Interviewer: What is the target?

Designer: An anti-sigma factor antagonist from Amycolatopsis thermoflava, possibly just one domain of it. The site is mostly helical, with a largely nonpolar surface bordered by glutamates.

Interviewer: The target sequence is: MEGSERQREWPQDVWDVAAVTVEHVDTIVVVTARGDFDLVTVPRLRAALAQALAGEPSPAVLVVDLTEVTFFGAAAMAALLEAGEIGGESTELRLAASEQSQRFLRIGGLDQIFTLYRSLEGALST

The starting nanobody, numbered sequentially along its chain, is: EVQLVESGGGLVQAGGSLRLSCVASGITFGLELMAWYRQPPGNERDWVATITSELTGYADSVKGRFTVSRDNAKNTLYLQMNSLEPEDTATYYCWDASFEIWGQGTLVTVSS

In silico complex, binder last:
């Protein structure tokens, strides 16, 4: 009883500047990111994307929910491109992102490679 | 302090080739992400190509004809443009994602 409650009360913002989770929603795998993703923190995102894509069978659709990301740098953009390459023709990669993050993604050309959505709900709808 | 300078543009006949260079100063290139854009006369800037440490991506209009590469020792990004068409006429810009900066551009004119 005591251990899990103490862990949940641990200050996440101090320890986890960047958090990434992997969930399954029906046949779709969702990778959710929150916080700042720069060169130091992006390995967490890379690991989650690799985990999501390594499923057997690999997912037909992978949604990356970036709507709670506060900073999304060049390293994070590169990680998304790498995930697209790993998924290839087997996995459709969809990105949900804030308007600010979408501006940065568009300058990097990712809007021409992936479909961008304004919300997780939108990305989960066919 | 960080600057990107494009070069290699010029006038070329349709079907010809050019190689553009983009030299970064004030930093060593990061291995993260850089891109080429182009702005045709009187039009918006269009994405052309993106390069990371691991892979490259291209706009459909240039796929198979253009190749992006880099030489980290020379701090230089390249765009090899083959089978040029008049529609490729534009000012070409390089962009660096880490510093969010643009170069000044180099003009490419493809005559029919």
């Amino acid at each position: 009883m005591e251990g899990s409650e103490r862990q949940r009360e641990w200050p996440q913002d101090v320890w986890d500047v960047a958090a990434v989770t992997v969930e399954h929603v029906d046949t779709i795998v969702v990778v959710t990111a929150r916080g700042d993703f720069d060169l130091v923190t992006v390995p967490r995102l890379r690991a989650a994307l690799a985990q999501a894509l390594a499923g057997e069978p690999s997912p037909a659709v992978l949604v990356v929910d970036l709507t709670e990301v506060t900073f999304f740098g060049a390293a994070a953009m590169a990680a998304l491109l790498e995930a697209g390459e790993i998924g290839g023709e087997s996995t459709e990669l969809r990105l949900a992102a804030s308007e600010q993050s979408q501006r940065f993604l568009r300058i990097g050309g990712l809007d021409q490679i992936f479909t961008l959505y304004r919300s997780l709900e939108g990305a989960l709808s066919t | 302090e960080v600057q990107l300078v494009e070069s290699g543009g010029g006038l070329v006949q349709a079907g010809g080739s050019l190689r553009l260079s983009c030299v970064a100063s004030g930093i060593t290139f990061g291995l993260e992400l850089m891109a080429w854009y182009r702005q045709p006369p009187g039009n918006e800037r269009d994405w052309v190509a993106t390069i990371t440490s691991e892979l490259t991506g291209y706009a459909d209009s240039v796929k198979g004809r253009f190749t992006v590469s880099r030489d980290n020792a020379k701090n230089t990004l390249y765009l090899q443009m083959n089978s040029l068409e008049p529609e490729d006429t534009a000012t070409y810009y390089c962009w660096d994602a880490s510093f969010e900066i643009w170069g000044q551009g180099t003009l490419v004119t493809v005559s029919s």

How do they meet?

Designer: Binder CDR1 lies against target A74, A75 and M77, CDR2 against A78, E82 and E85, and CDR3 against A74, F104 and I107. Framework residues cover the target stretch from R106 to I113. All structures and outcomes here are computed, with nothing measured in a lab.

Interviewer: Taking that design as the current lead, what does E54G+L55R do?

Designer: It is disfavored by the calculation. Both CDR2 residues originally touch target E82, and L55 also reaches E85. Arginine might seem suited to those acids, but the mutant has no reliable pose in which to check.

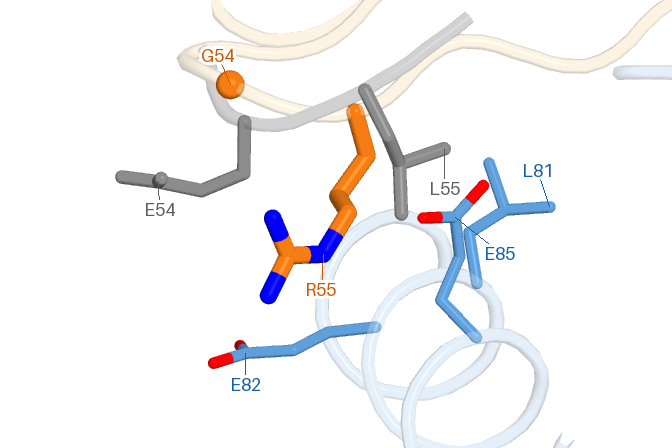
E54G+L55R near target L81, E82 and E85, with old side chains gray, new ones orange and target residues blue. In every panel, a dashed line is a polar contact in that particular model; some don't hold up in repeat predictions, and the text doesn't count them.

Interviewer: And S53N+A59G+W95F+A97D?

Designer: That is computed to be unfavorable, and its placement is uncertain. In the current lead, CDR3's W95 covers target F104, I107 and G108, while A97 meets A74. A smaller ring and a new charge may suit that nonpolar patch poorly, though the CDR2 swaps could contribute.

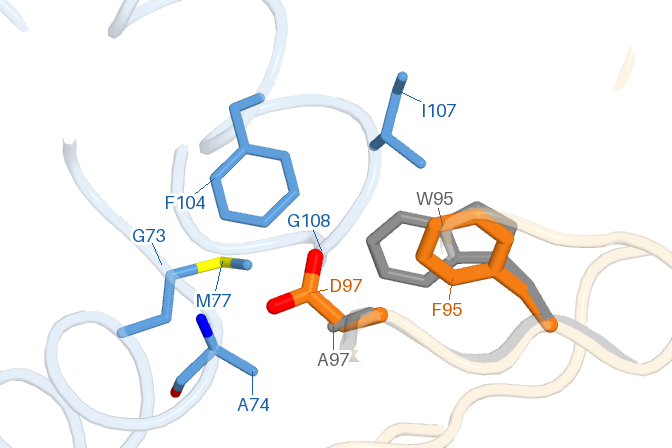
W95F+A97D overlaid on the earlier pose, near target A74, F104 and I107.

Interviewer: What about E32K+L33D in CDR1?

Designer: The pair is inferior by the score, with no dependable pose. Binder E32 normally rests on target A74 and A75, and L33 on M77. Putting aspartate against methionine is plausibly costly, but the charge reversal at 32 comes with it.

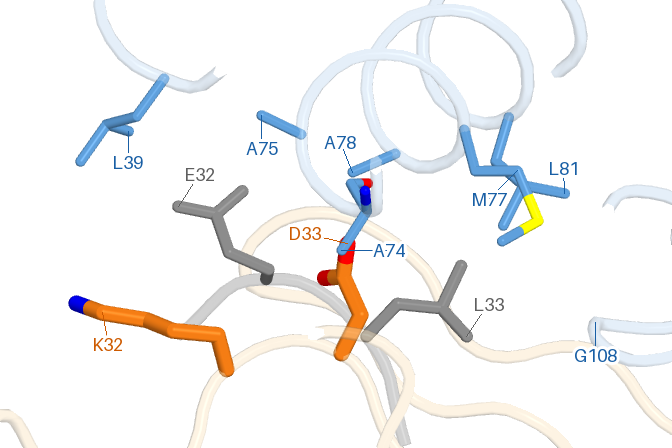
E32K+L33D overlaid on the earlier pose, near target A74, A75 and M77.

Interviewer: How does W95S+A97Y fare?

Designer: The calculation disfavors it and settles on no clear arrangement. Serine probably cannot replace tryptophan's broad cover of target F104 and I107, while tyrosine may crowd A74.

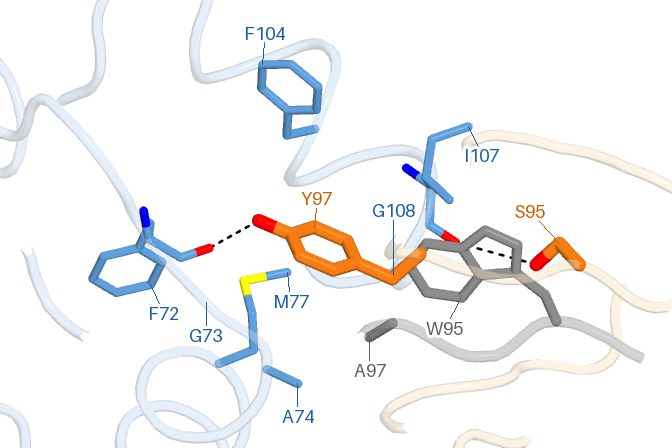
W95S+A97Y near target A74, F104 and I107.

Interviewer: What of L33V+T50D+T52D+S98Y?

Designer: It is computed to be unfavorable, without a trustworthy pose. In CDR2, T50 normally hydrogen-bonds to the backbone of target G108, and T52 sits on A78. Two aspartates could be poor partners for that uncharged surface, although no swap is isolated.

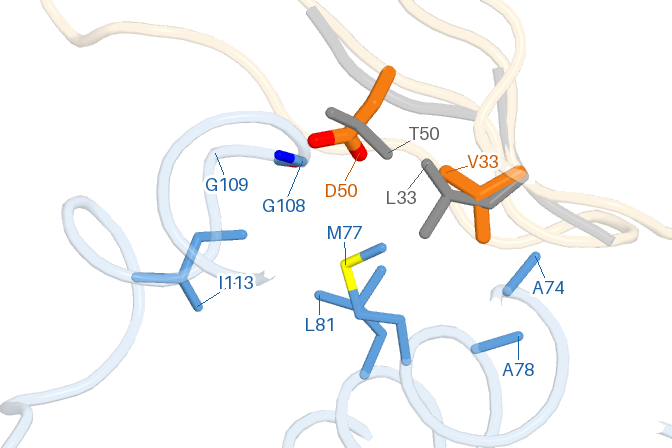
L33V+T50D overlaid on the earlier pose, near target M77, A78 and G108.

Interviewer: And E54T+G57A?

Designer: This is strongly favored by the calculation and becomes the current lead. Binder T54 hydrogen-bonds to target E82, where glutamate only made contact, and A57 begins to brush I113. L55 loses E85. The new bond or the added methyl group could explain the gain.

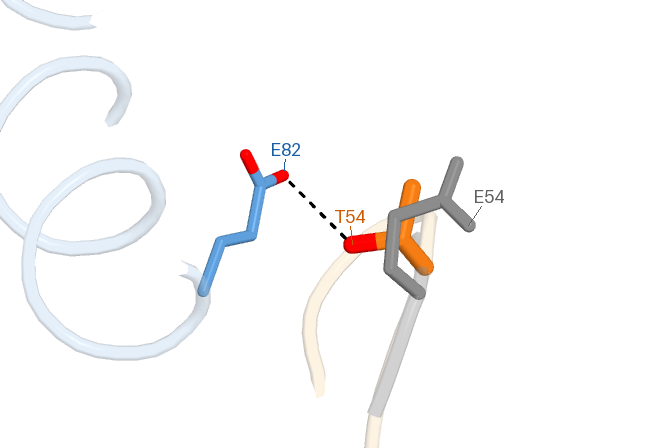
E54T beside target E82.

Interviewer: What happens with E32D+S98D?

Designer: It is about level by the score, so the current lead stays. Binder D32 keeps target A74 and A75, and D98 grazes A74 just as serine does. Short acidic side chains seem tolerated here.

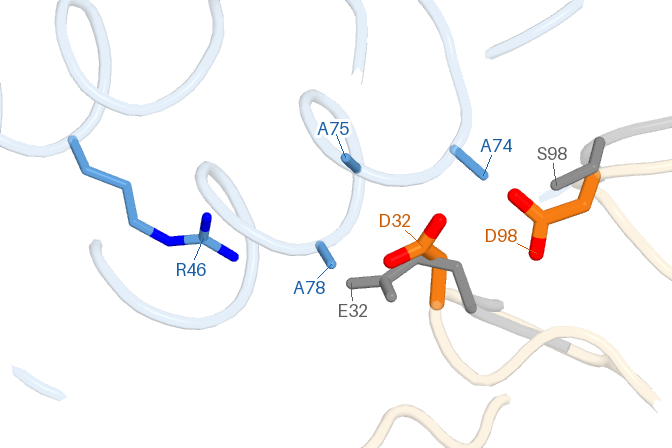
E32D+S98D near target A74, A75 and A78.

Interviewer: How about E32W+L33I+L55F+S98V?

Designer: It is strongly disfavored, and the model cannot place it reliably. In the current lead, L33 fits against target M77 and A78, and L55 against L81 and E82. Added bulk at binder 32 and 55, or altered branching at 33, may spoil the fit.

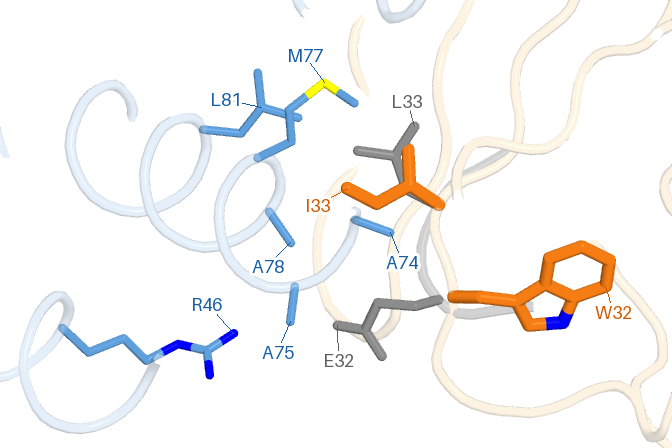
E32W+L33I overlaid on the earlier pose, near target A74, M77 and A78.

Interviewer: And E32Y+L33W?

Designer: That is far inferior by the score, with no convincing pose. The original side chains lie against the target helix from A74 to A78, where two aromatic rings may simply lack room.

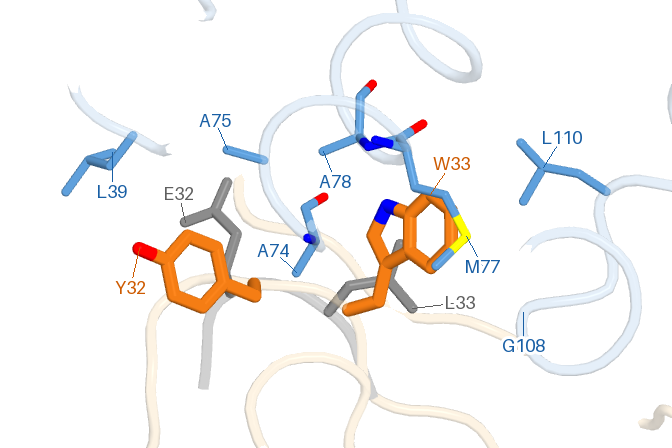
E32Y+L33W overlaid on the earlier pose, near target A74, M77 and A78.

Interviewer: What does T50E+E100V give?

Designer: It is computed to be very unfavorable, and its binding mode is unresolved. Glutamate lacks the hydroxyl that presumably makes T50's bond to target G108. Valine also replaces the CDR3 side chain resting on F104, so either swap could be responsible.

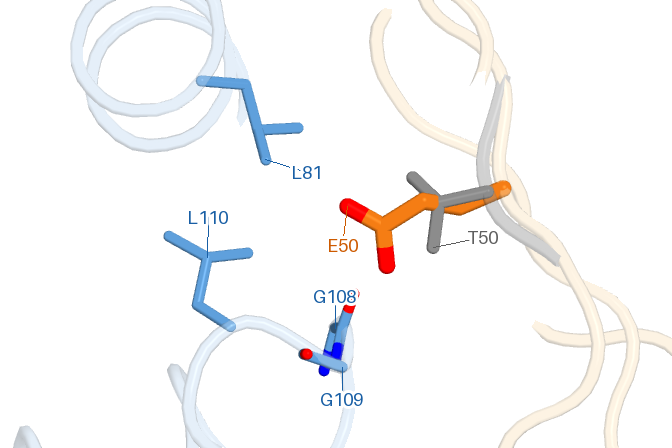
T50E overlaid on the earlier pose, near target L81, G108 and G109.

Interviewer: What about G30P+L55V?

Designer: The calculation favors it, making it the current lead. Binder V55 keeps target L81 and E82 and regains E85. E32 shifts from A75 to A78, and framework W102 loses I107. P30, like the glycine, makes no lasting contact, so any help from it may come from stiffening CDR1.

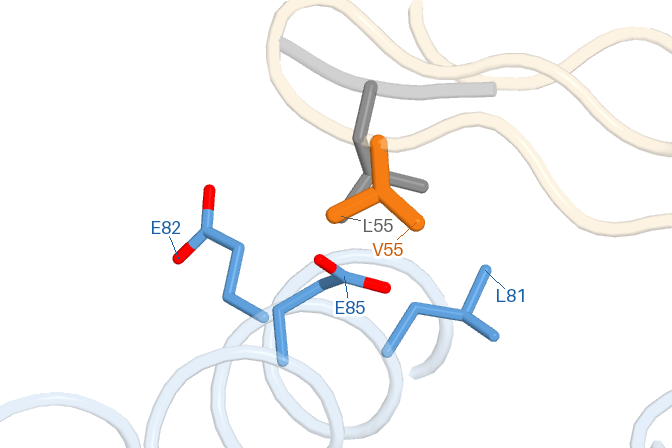
L55V near target L81, E82 and E85.

Interviewer: And P30G+E32D+T54R+S98D?

Designer: This one is inferior by the score. Binder R54 trades the hydrogen bond to target E82 for a salt bridge, but also approaches the like-charged target R46. D32 makes only faint contacts, and V55 loses E85. Since the two aspartates were neutral earlier, the arginine or the lost proline is the likelier cause.

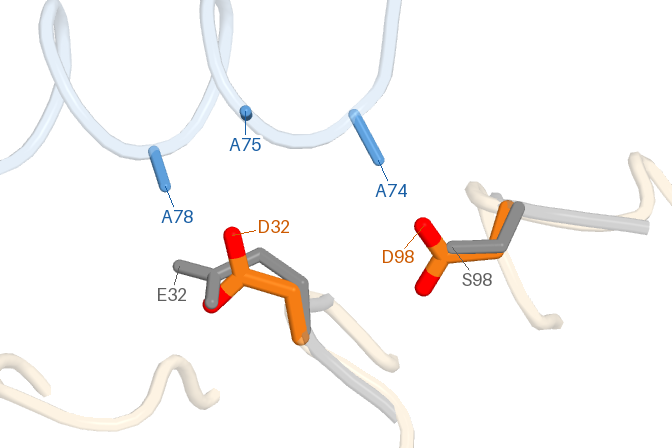
E32D+S98D near target A74, A75 and A78.

Interviewer: How does L33I+T50L do?

Designer: It is heavily disfavored by the calculation. Binder I33 adds target A74 and A78 to M77, and L50 reaches L81. However, the bond to G108 disappears, T52 loses A78 and V55 loses E82. The added nonpolar contact apparently cannot compensate.

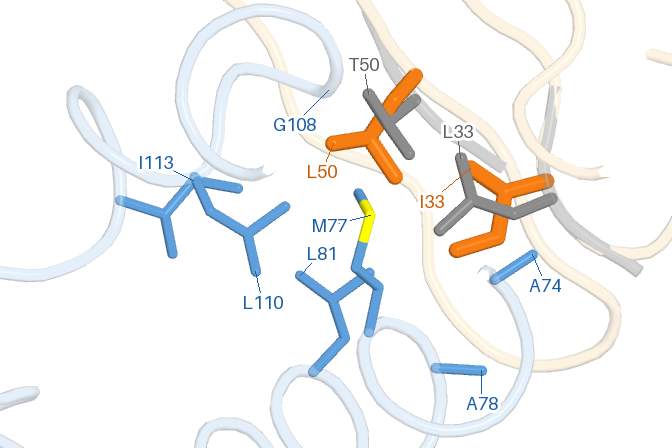
L33I+T50L near target M77, A78, L81 and G108.

Interviewer: And L33I+S98W?

Designer: It is computed to be highly unfavorable. I33 again spreads over target A74, M77 and A78, but binder E32 and A97 lose their contacts on that helix, and W98 finds no stable partner. Isoleucine may displace its neighbors, though it never appears as a lone swap.

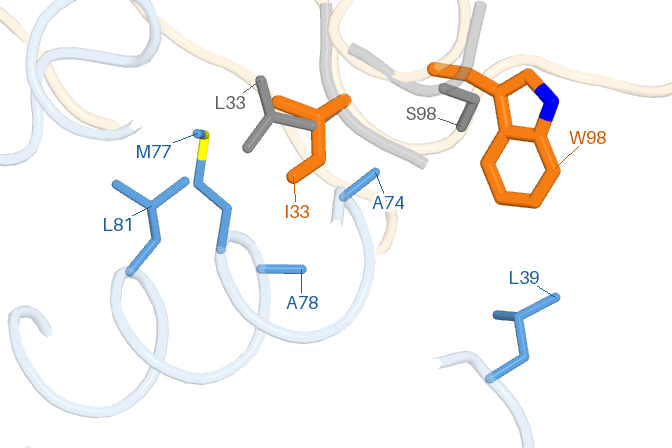
L33I+S98W near target A74, M77 and A78.

Interviewer: What comes of E32S+S53R+T54E+S98D?

Designer: It is superior by the score and takes over as the current lead. Binder S32 sits on target A74 and A75, D98 now rests against A74, and R53 skims L39. L33 gains A78, while T50 and T52 gain L81, suggesting closer seating overall. Glutamate returns at 54 and gives up threonine's hydrogen bond to E82, so that particular bond seems dispensable.

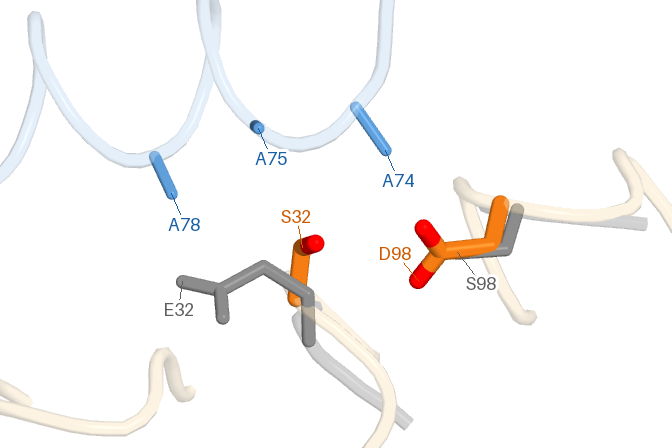
E32S+S98D near target A74, A75 and A78.

Interviewer: What about S32A+T50S+D98E+E100L?

Designer: The calculation strongly disfavors it. Binder S50 keeps the bond to target G108 but loses L81, perhaps for want of threonine's methyl. A32 drops A75, E98 only grazes A74, and L100 retains F104. L33 also loses A78, and W95 loses M77 and F104, so the loosening is widespread.

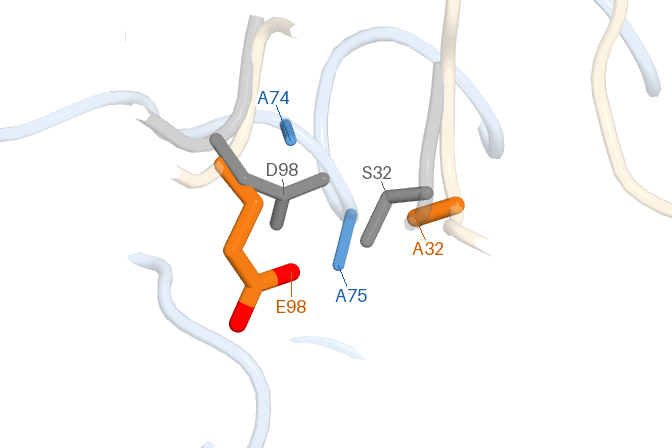
S32A+D98E near target A74 and A75.

Interviewer: And R53K+A57G?

Designer: It is computed to be unfavorable. Binder K53 lacks arginine's light touch on target L39, G57 keeps only a trace of alanine's packing on I113, and L33 loses A78. This fits a useful role for the methyl at 57, without separating it from the lysine swap.

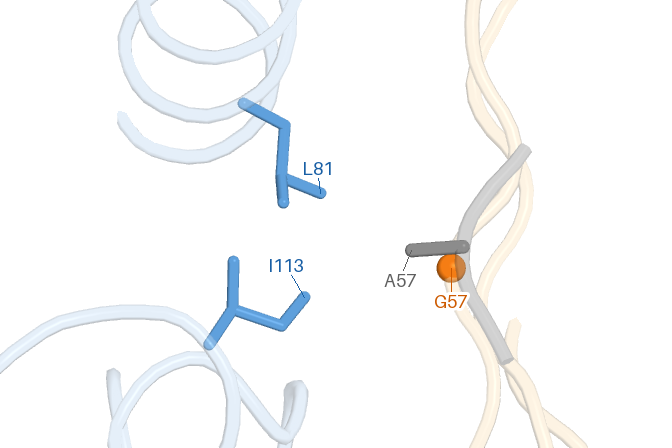
A57G near target L81 and I113.

Interviewer: Which design is best overall?

Designer: The current lead, which carries G30P+E32S+S53R+L55V+G57A+S98D relative to the start. It is far superior by the score, and its interface is predicted with confidence.

Its sequence is: EVQLVESGGGLVQAGGSLRLSCVASGITFPLSLMAWYRQPPGNERDWVATITREVTAYADSVKGRFTVSRDNAKNTLYLQMNSLEPEDTATYYCWDADFEIWGQGTLVTVSS

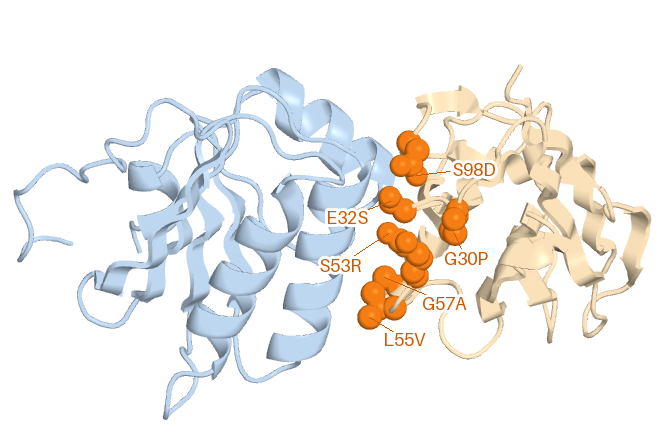
The whole final complex, with the target pale blue, the binder pale orange and side chains that differ from the start as orange spheres.

Interviewer: So what does this target want from a binder?

Designer: The predictions favor close nonpolar packing with a few hydrogen bonds. Binder W95 supplies a broad ring over target M77, F104, I107 and G108, flanked by small A97 and by E100 on F104. L33 fits M77 and A78. T50 both bonds to the G108 backbone and touches L81. Framework Y37 bonds to the backbone of R106 and I107, and W47 covers G109, Q112 and I113, though neither was varied.

Around that core, the predictions favor compact side chains: S32 and D98 against target A74, T52 on A78 and L81 with a hydrogen bond to E82, V55 along L81, E82 and E85, and A57 on I113. Binder position 54 accepts threonine or glutamate.

They disfavor mutants with aromatics at binder 32, 33 or 98, acids at 33, 50, 52 or 97, arginine at 54 or 55, or any tested replacement of L33, T50 or W95. Because the swaps all came in groups, these position-by-position preferences remain inferences.